Mutating a minibinder against a DUF86 domain-containing protein

The target was a DUF86 domain-containing protein from Flavobacteriales.

Target sequence: MKNNTKIFLLHILESIEKLEEITATTSKNQFLENWIIQDAILKNFIVIGEAVANIDEEIKQKYSSVNWRGAKSMRNFIVHEYFSVDLNFVWETILETIPSFKKDLSTIIKDFD

Starting binder: MLSREKANEKIREALREARSASSRSGRRRRLLRSLAQQLVFYPFLFGDFELPANEEDRRLAEAVFRRYQ

Structure prediction before any mutation:
Amino acid sequence: MKNNTKIFLLHILESIEKLEEITATTSKNQFLENWIIQDAILKNFIVIGEAVANIDEEIKQKYSSVNWRGAKSMRNFIVHEYFSVDLNFVWETILETIPSFKKDLSTIIKDFD
Amino acid sequence: MLSREKANEKIREALREARSASSRSGRRRRLLRSLAQQLVFYPFLFGDFELPANEEDRRLAEAVFRRYQ
């Protein structure tokens, strides 16, 4: 059970690192105008939310300051409304939340060691 | 930078606009989808919603949010 959760946590971290790489090499205007970059970013949010759905509830309750529900809800919105997603919200979410989310996940993964 | 207080204000403003929108389906539908996106992204950023004081607004926000749980 804990071993499976660690695998999903590592998948989330990998997707976060991809999001960071894209934002480090891409401006907001490039993101808004380039469908390849848009799909790459949205796909990684979907991967994050799907992996979150597979994390043990015990771990989510232990680390309840992390917004697990929000990550899953965002994935559900993106999957169902893909062509209506406000890309400005997506970009702001990366800038405002991903650094702290990465830090929280790294802490949880370290606690598994 | 977004704050929890600013985010709650934006949600309240979106609820007012959706409630006051005419019955014209195109505009109201776009307002409700925009509200849904705000309700989905803001809890990801800030945790739980601050519940609207107005009961009609609470029911609308809950119904919209529930679609993406």
């Amino acid at each position: 059970m804990k071993n499976n959760t660690k695998i999903f946590l590592l998948h989330i971290l990998e997707s976060i690192e991809k999001l960071e790489e894209i934002t480090a090499t891409t401006s907001k205007n490039q993101f808004l105008e380039n469908w390849i970059i848009q799909d790459a970013i949205l796909k990684n949010f979907i991967v994050i939310g799907e992996a979150v759905a597979n994390i043990d509830e015990e771990i989510k309750q232990k680390y309840s300051s992390v917004n697990w529900r929000g990550a899953k809800s965002m994935r559900n919105f993106i999957v169902h409304e893909y062509f209506s997603v406000d890309l400005n919200f997506v970009w702001e979410t990366i800038l405002e939340t991903i650094p702290s989310f990465k830090k929280d996940l790294s802490t949880i993964i370290k606690d598994f060691d | 930078m977004l704050s929890r207080e600013k985010a709650n204000e934006k949600i309240r403003e979106a609820l007012r606009e959706a409630r006051s929108a005419s019955s014209r389906s195109g505009r109201r539908r776009r307002l409700l989808r925009s509200l849904a996106q705000q309700l989905v992204f803001y809890p990801f950023l800030f945790g739980d919603f601050e519940l609207p004081a107005n009961e009609e607004d609470r029911r609308l926000a809950e119904a919209v949010f529930r679609r993406y749980q």

Every structure and binding effect described here is a computational prediction, not a measurement.

The first candidate carried Arg33→Asn and Gln37→Glu, both in the binder's second helix, and was predicted to diminish binding. The pair removed a positive charge and added a negative one. Neither it nor the starting design had a reliable placement on the target, so contacts could not explain the difference. The starting design remained the reference.

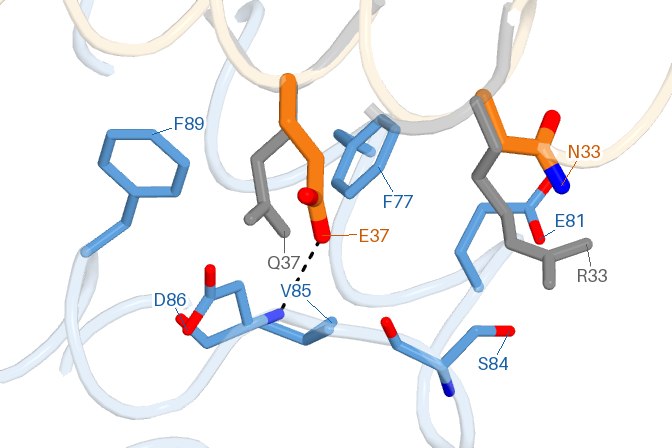
Arg33→Asn and Gln37→Glu near the target's Phe77, Glu81, Asp86 and Phe89, with old side chains gray, new ones orange and target residues blue. Throughout, dashed lines are the polar contacts of just the one model drawn; the description keeps to bonds found in a majority of the models.

Next came Gln37→Leu, Gln38→Arg and Phe44→Gln, all in the same helix, and predicted affinity fell. The binding mode was still uncertain, which left no contacts to interpret, and the mutations were dropped.

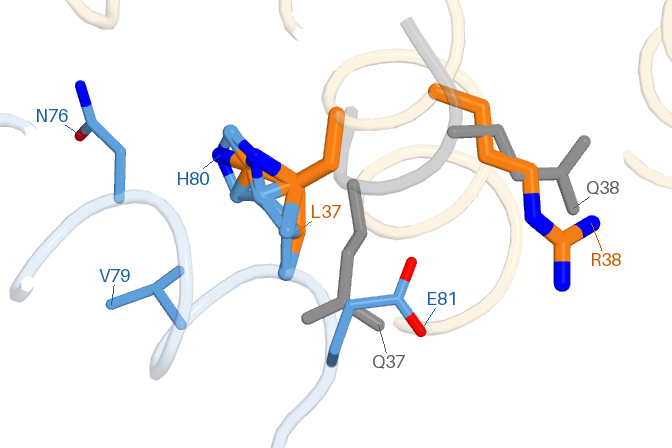
Gln37→Leu and Gln38→Arg near the target's Asn76, Val79, His80 and Glu81, with the old binder laid onto the new pose.

Phe44→Trp, with Gly47→Glu in the following loop, made the binder less likely to bind, by the model. One enlarged an aromatic ring and the other put a charge in place of a flexible glycine, but with no dependable complex the cause stayed unclear.

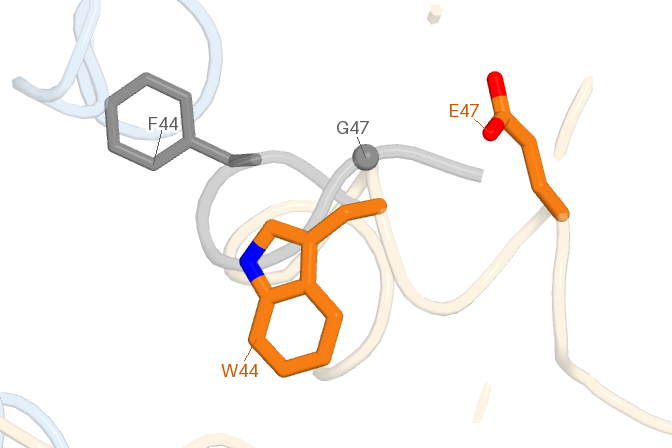
Phe44→Trp and Gly47→Glu, with the old binder laid onto the new pose and no target residue close enough to draw.

Val40→Met in the second helix and Gln69→Glu at the C-terminus were together predicted to be beneficial. A well-defined complex now appeared. Met40 lay against the target's Ser73 and Phe77, while the binder's Glu69 formed a salt bridge with the target's Arg69 and a backbone hydrogen bond to its Asn76. More hydrophobic bulk and a complementary charge could each have helped seat the binder. This candidate became the reference.

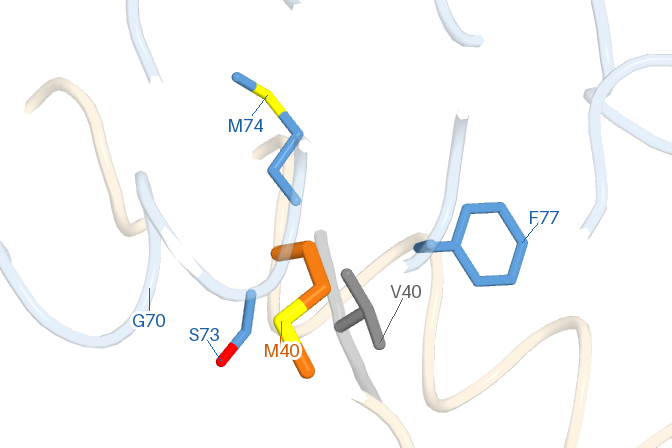
Val40→Met beside the target's Gly70, Ser73, Met74 and Phe77.

The following candidate combined Ser22→Pro, Met40→Ile and Leu45→Arg, and predicted affinity rose. Pro22, in a loop, was as uninvolved with the target as the serine had been. Ile40 kept the contacts with the target's Ser73 and Phe77 and added Met74. Leu45 had rested on the target's Thr93 and Thr97, whereas Arg45 reached Glu92 and Glu96 and formed salt bridges with them, a natural match for that acidic patch.

Elsewhere, the binder's Gln37 gained a hydrogen bond to the backbone of the target's Ser84, Phe44 gained a backbone hydrogen bond to Thr97, and Phe65 settled on Ser73, although Phe41 and Phe44 each gave up some packing. No single mutation could be credited, and all three were carried forward.

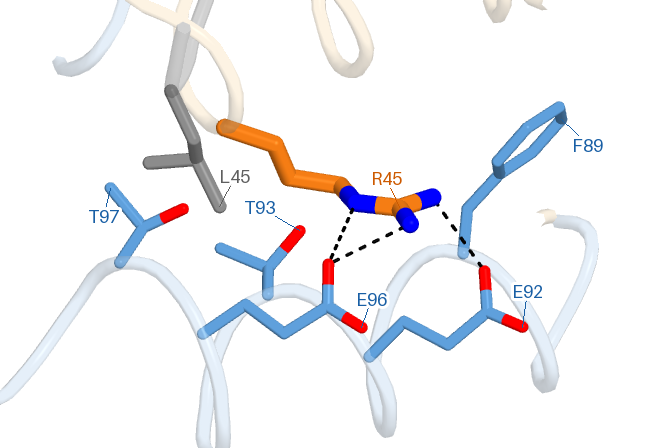
Leu45→Arg near the target's Glu92, Thr93, Glu96 and Thr97, with the old binder laid onto the new pose.

Arg45→Ser with Glu69→Trp was predicted to be strongly deleterious. The binder no longer had a well-defined position. Serine could not replace the arginine's salt bridges to the target's Glu92 and Glu96, nor could tryptophan pair with the target's Arg69. Removing both charges at once was a plausible cause, though their shares could not be separated.

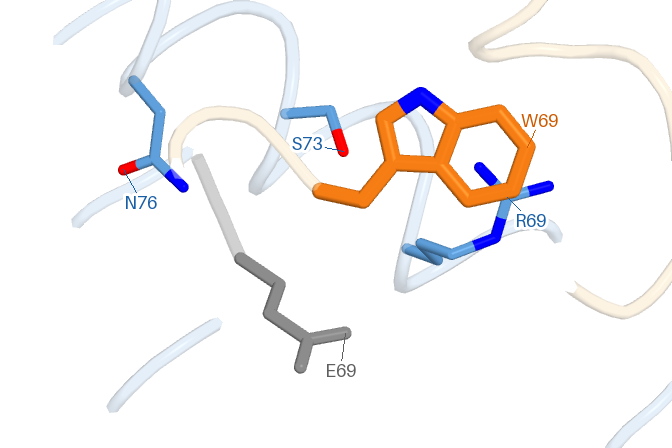
Glu69→Trp near the target's Arg69, Ser73 and Asn76.

With Phe44→Leu and Tyr68→Val, predicted affinity fell sharply, and the placement again became uncertain. In the reference, Phe44 sat among the target's Asn67, Met74, Thr93, Thr97 and Phe101. Tyr68, in the third helix, lay against the target's Asn76, Phe77 and Glu81 and hydrogen-bonded to Glu81. Smaller aliphatic side chains probably could not cover the same surfaces, and valine had no hydroxyl to offer the glutamate.

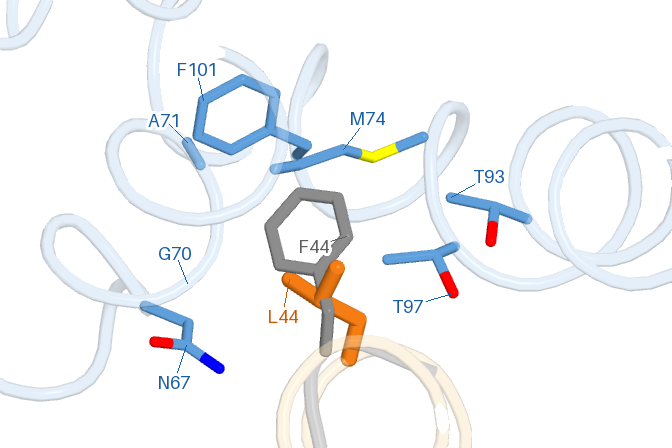
Phe44→Leu among the target's Asn67, Gly70, Ala71, Met74, Thr93, Thr97 and Phe101.

The single mutation Phe46→Ile, in the second helix, was predicted to be harmful. Neither side chain touched the target consistently, so the contacts offered no explanation. The phenylalanine may have supported the binder's own structure, and it was retained.

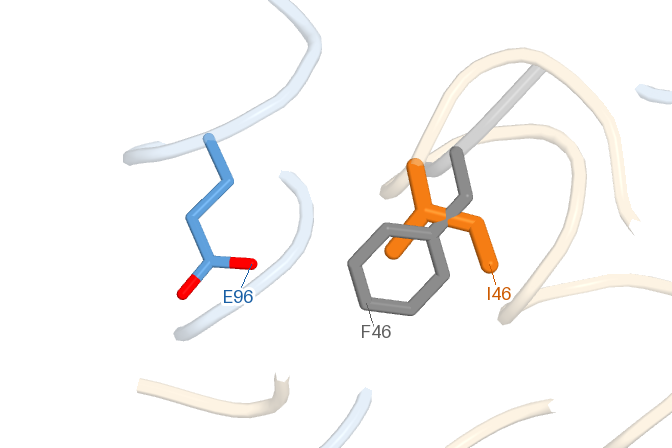
Phe46→Ile, with the target's Glu96 nearby.

Phe41→Ala left the binder much less likely to bind, by the model. The ring had projected from the second helix onto the target's Met74, Phe89 and Val90, and without it no reliable complex was found. A methyl group presumably left too much of that hydrophobic patch uncovered.

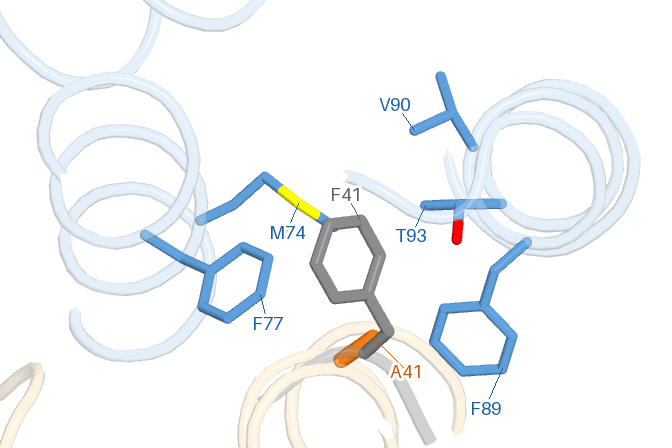
Phe41→Ala facing the target's Met74, Phe77, Phe89, Val90 and Thr93.

Phe41→Tyr, together with Phe49→Leu, was predicted to boost binding. Tyr41 kept an aromatic ring against the target's Met74 and Phe89, though it no longer reached Val90. Loop position 49 had no lasting target contact before or after. The binder's Phe44 picked up the target's Gly70 but lost its backbone hydrogen bond to Thr97, and Arg45 let go of Glu92 to lie along Glu96. These exchanges did not clearly account for the gain, but they showed that tyrosine could be accommodated at 41. Both mutations entered the reference.

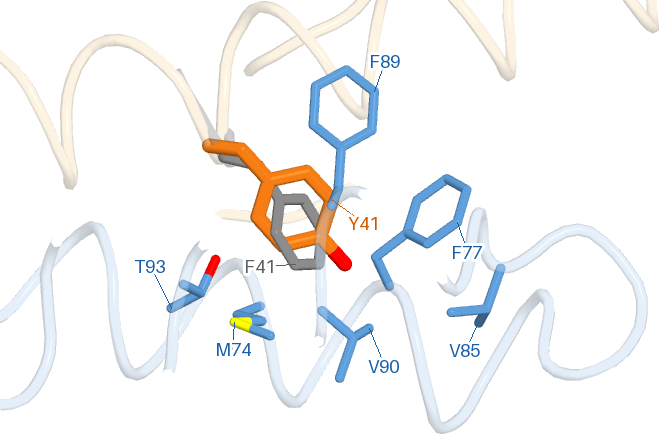
Phe41→Tyr facing the target's Met74, Phe77, Val85, Phe89, Val90 and Thr93.

For Ala36→Gly with Ile40→Pro, the predicted effect was very harmful. Ala36 had touched the target's Phe77, and Ile40 had covered Ser73, Met74 and Phe77; the mutant had no settled binding mode. Glycine makes a helix more flexible and proline interrupts its backbone hydrogen bonds, so the pair probably destabilized the second helix as well as removing packing surface.

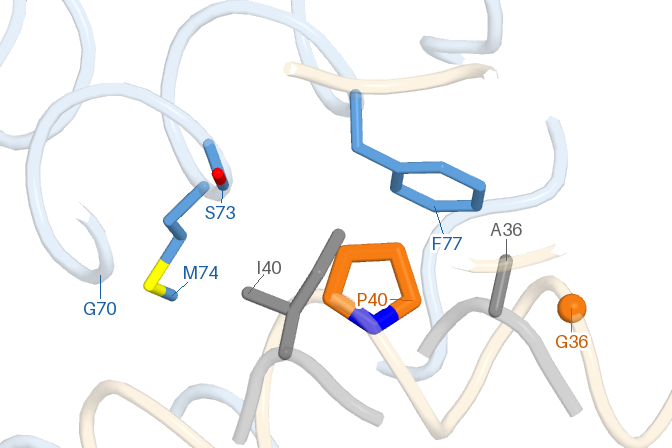
Ile40→Pro and Ala36→Gly beside the target's Gly70, Ser73, Met74 and Phe77.

Another candidate brought together Tyr41→Arg, Arg45→Leu and Glu69→Lys, and predicted affinity dropped steeply. No trustworthy complex remained, and each mutation had a possible cost. Arg41 put a charge where a ring had met the target's Met74 and Phe89, and Leu45 could not form the salt bridge to Glu96. The binder's Glu69 by now showed only its backbone hydrogen bond to Asn76, but lysine there would have brought a like charge near the target's Arg69.

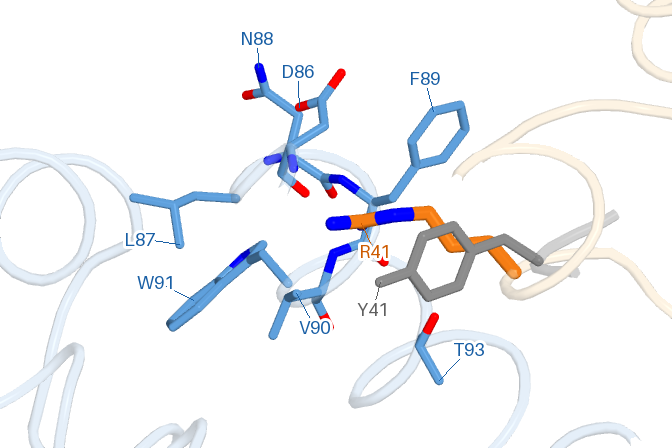
Tyr41→Arg near the target's Asp86, Phe89, Val90 and Thr93, with the variant laid onto the earlier design's pose.

On its own, Arg33→Leu was predicted to be helpful. The arginine had leaned on the target's Glu81 without forming a salt bridge. Leucine kept that contact and also reached the target's Phe77, joining the binder's Ala36, Gln37, Ile40 and Tyr68 around the ring. The likely lesson was that this position gained more from nonpolar packing than from a positive charge, despite the acid next to it. This became the new reference.

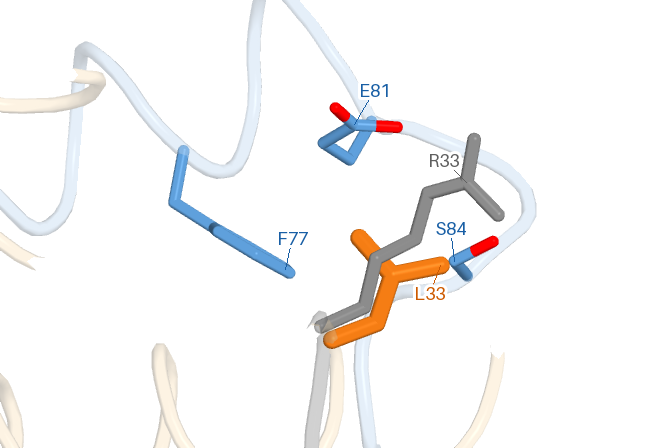
Arg33→Leu beside the target's Phe77, Glu81 and Ser84.

Pro43→Ser, Phe44→Leu and Tyr68→Ile were together predicted to diminish binding severely. Here the complex stayed well defined, so the losses could be seen. Ser43 preserved the backbone hydrogen bond to the target's Asn67. Leu44 still touched the target's Asn67, Gly70 and Thr97, but not Ala71, Met74, Thr93 or Phe101. Ile68 rested on the target's Ser73 and kept a backbone hydrogen bond to Asn76, while losing Phe77 and Glu81 altogether.

The binder's Tyr41 also shifted from Met74 toward Glu92 and Thr93, and its Tyr42 left Phe89. A restored salt bridge between the binder's Glu69 and the target's Arg69 did not compensate. As before, the result suggested that one or both aromatic rings mattered, without telling them apart.

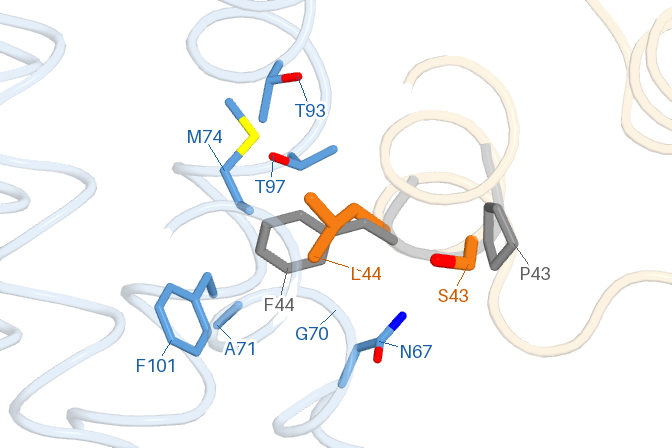
Phe44→Leu and Pro43→Ser near the target's Asn67, Gly70, Met74, Thr97 and Phe101.

Gln38→Lys with Phe46→Trp made binding far less likely, by the model. Lys38 lay on the target's Phe89 just as the glutamine had, and Trp46, like the phenylalanine, made no persistent target contact. The binder's Phe44 lost touch with the target's Phe101, but so small a change hardly explained so large an effect.

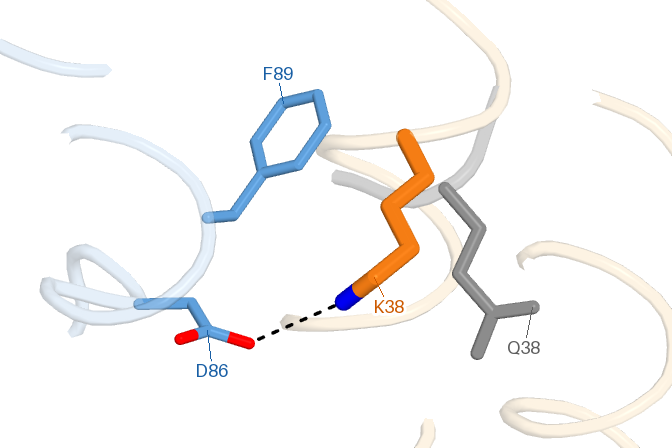
Gln38→Lys beside the target's Asp86 and Phe89.

When Lys10→Met in the first helix was paired with Gln37→Met, predicted affinity fell a long way. The binder's placement became uncertain. Lys10 had no regular contact with the target. Gln37, however, had packed against the target's Phe77, Val85, Asp86 and Phe89 and hydrogen-bonded to the backbone of Ser84 and Asp86. Methionine could not supply those bonds, making it the likelier cause.

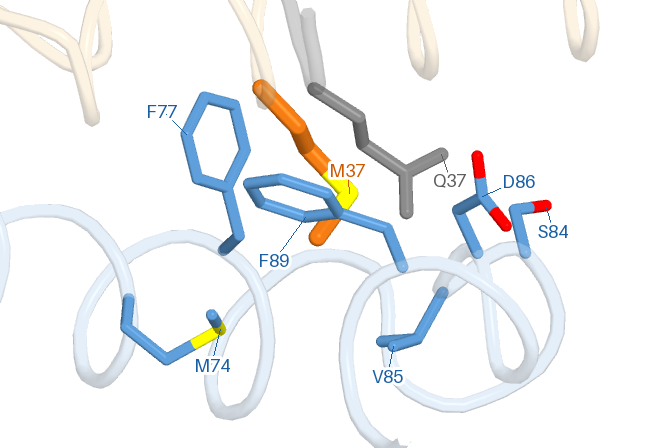
Gln37→Met near the target's Phe77, Ser84, Val85, Asp86 and Phe89.

Gln37→Met alone was predicted to be highly deleterious, so the mutation at 10 was not needed for a large loss. This time the complex was interpretable. Met37 packed against the same target residues as the glutamine, but the hydrogen bonds to the Ser84 and Asp86 backbone were gone, and the binder's Phe44 lost Met74 and Phe101. Filling the space was apparently not enough. The amide probably both satisfied the polar backbone of that target loop and held the binder's helix in register.

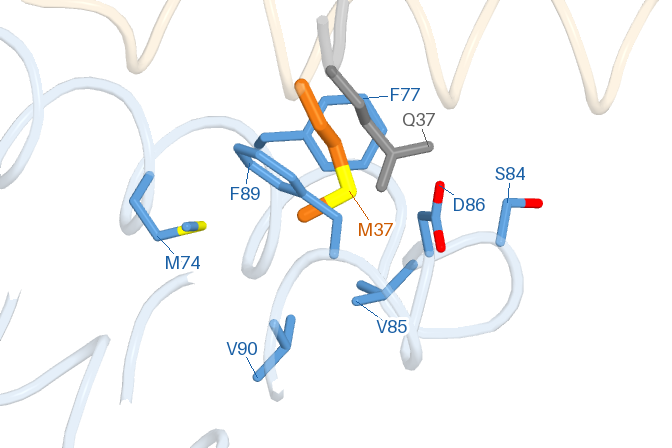
Gln37→Met among the target's Met74, Phe77, Ser84, Val85, Asp86, Phe89 and Val90.

Tested by itself, Phe46→Trp was predicted to be very harmful, and it left no convincing binding mode. The earlier loss with this mutation therefore could not be pinned on Lys38. Since the phenylalanine had no stable target contact, the interface gave no direct reason. With both the smaller isoleucine and the larger tryptophan disfavored, a specific fit within the binder seemed a reasonable guess.

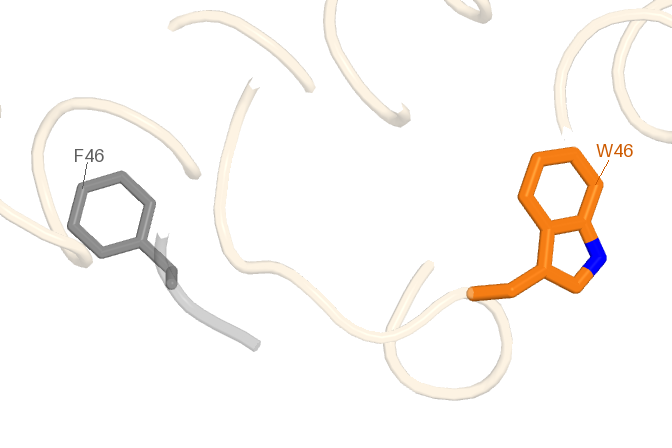
Phe46→Trp, with the variant laid onto the earlier design's pose and no target residue close enough to draw.

Gln37→Met combined with Pro43→Ala was predicted to diminish binding, though less than Gln37→Met alone. Met37 again kept the packing and lacked the hydrogen bonds. Ala43 only grazed the target's Asn67 and Gly70, and the backbone hydrogen bond to Asn67 passed to the binder's Phe44. Tyr41 traded the target's Met74 for Thr93, Tyr42 came off Phe89, and the binder's Glu69 paired with the target's Arg69. Alanine may have let the helix adjust to the methionine, but it was never tested alone. The reference was kept.

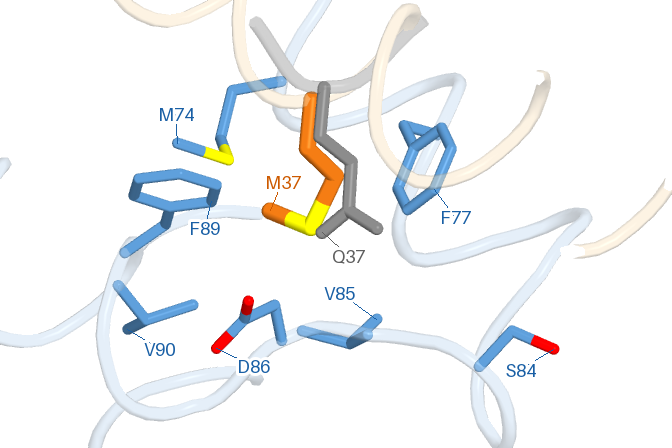
Gln37→Met surrounded by the target's Phe77, Ser84, Val85, Asp86 and Phe89.

The best design overall was the reference established by Arg33→Leu. Relative to the start it carried Ser22→Pro, Arg33→Leu, Val40→Ile, Phe41→Tyr, Leu45→Arg, Phe49→Leu and Gln69→Glu. It was far more likely to bind, by the model, and had a well-defined predicted interface.

Final binder: MLSREKANEKIREALREARSAPSRSGRRRRLLLSLAQQLIYYPFRFGDLELPANEEDRRLAEAVFRRYE

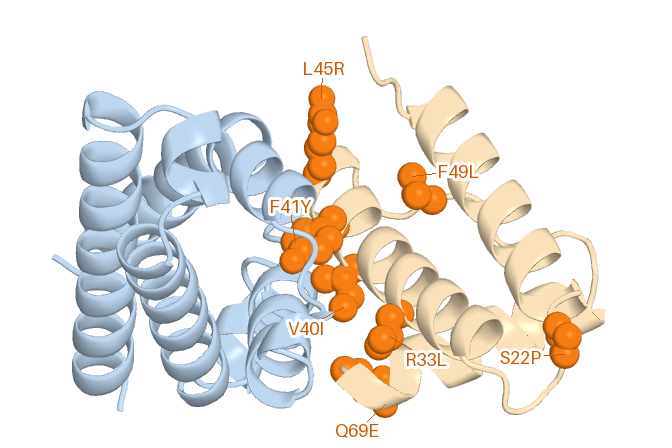
The whole final complex, with the target pale blue, the binder pale orange and the side chains that differ from the start as orange spheres.

For this target, the predictions favored an intact second helix laying nonpolar side chains across the target's Met74, Phe77 and Phe89. In the binder, that meant leucine at 33, alanine at 36, isoleucine at 40 and an aromatic ring at 41, with Gln38 and Tyr42 also meeting the target's Phe89. Within that surface they favored glutamine at 37, whose amide could bond to the backbone of the target's Ser84 and Asp86.

Around it they favored the binder's Phe44 reaching toward the target's Phe101, Tyr68 against Phe77 and Glu81, Arg45 paired with Glu96, and an acidic C-terminal residue near the target's Arg69. The evidence for these came only from combined mutations. The binder's Phe65 on the target's Arg69 and Ser73, and its Arg67 salt bridge to Glu81, completed the interface but were never varied.

The predictions argued most directly against alanine at 41, methionine at 37, and isoleucine or tryptophan at 46, even though that position made no steady target contact. Less directly, they argued against shrinking the rings at 44 and 68, putting glycine at 36 with proline at 40, and removing the charges at 45 and 69.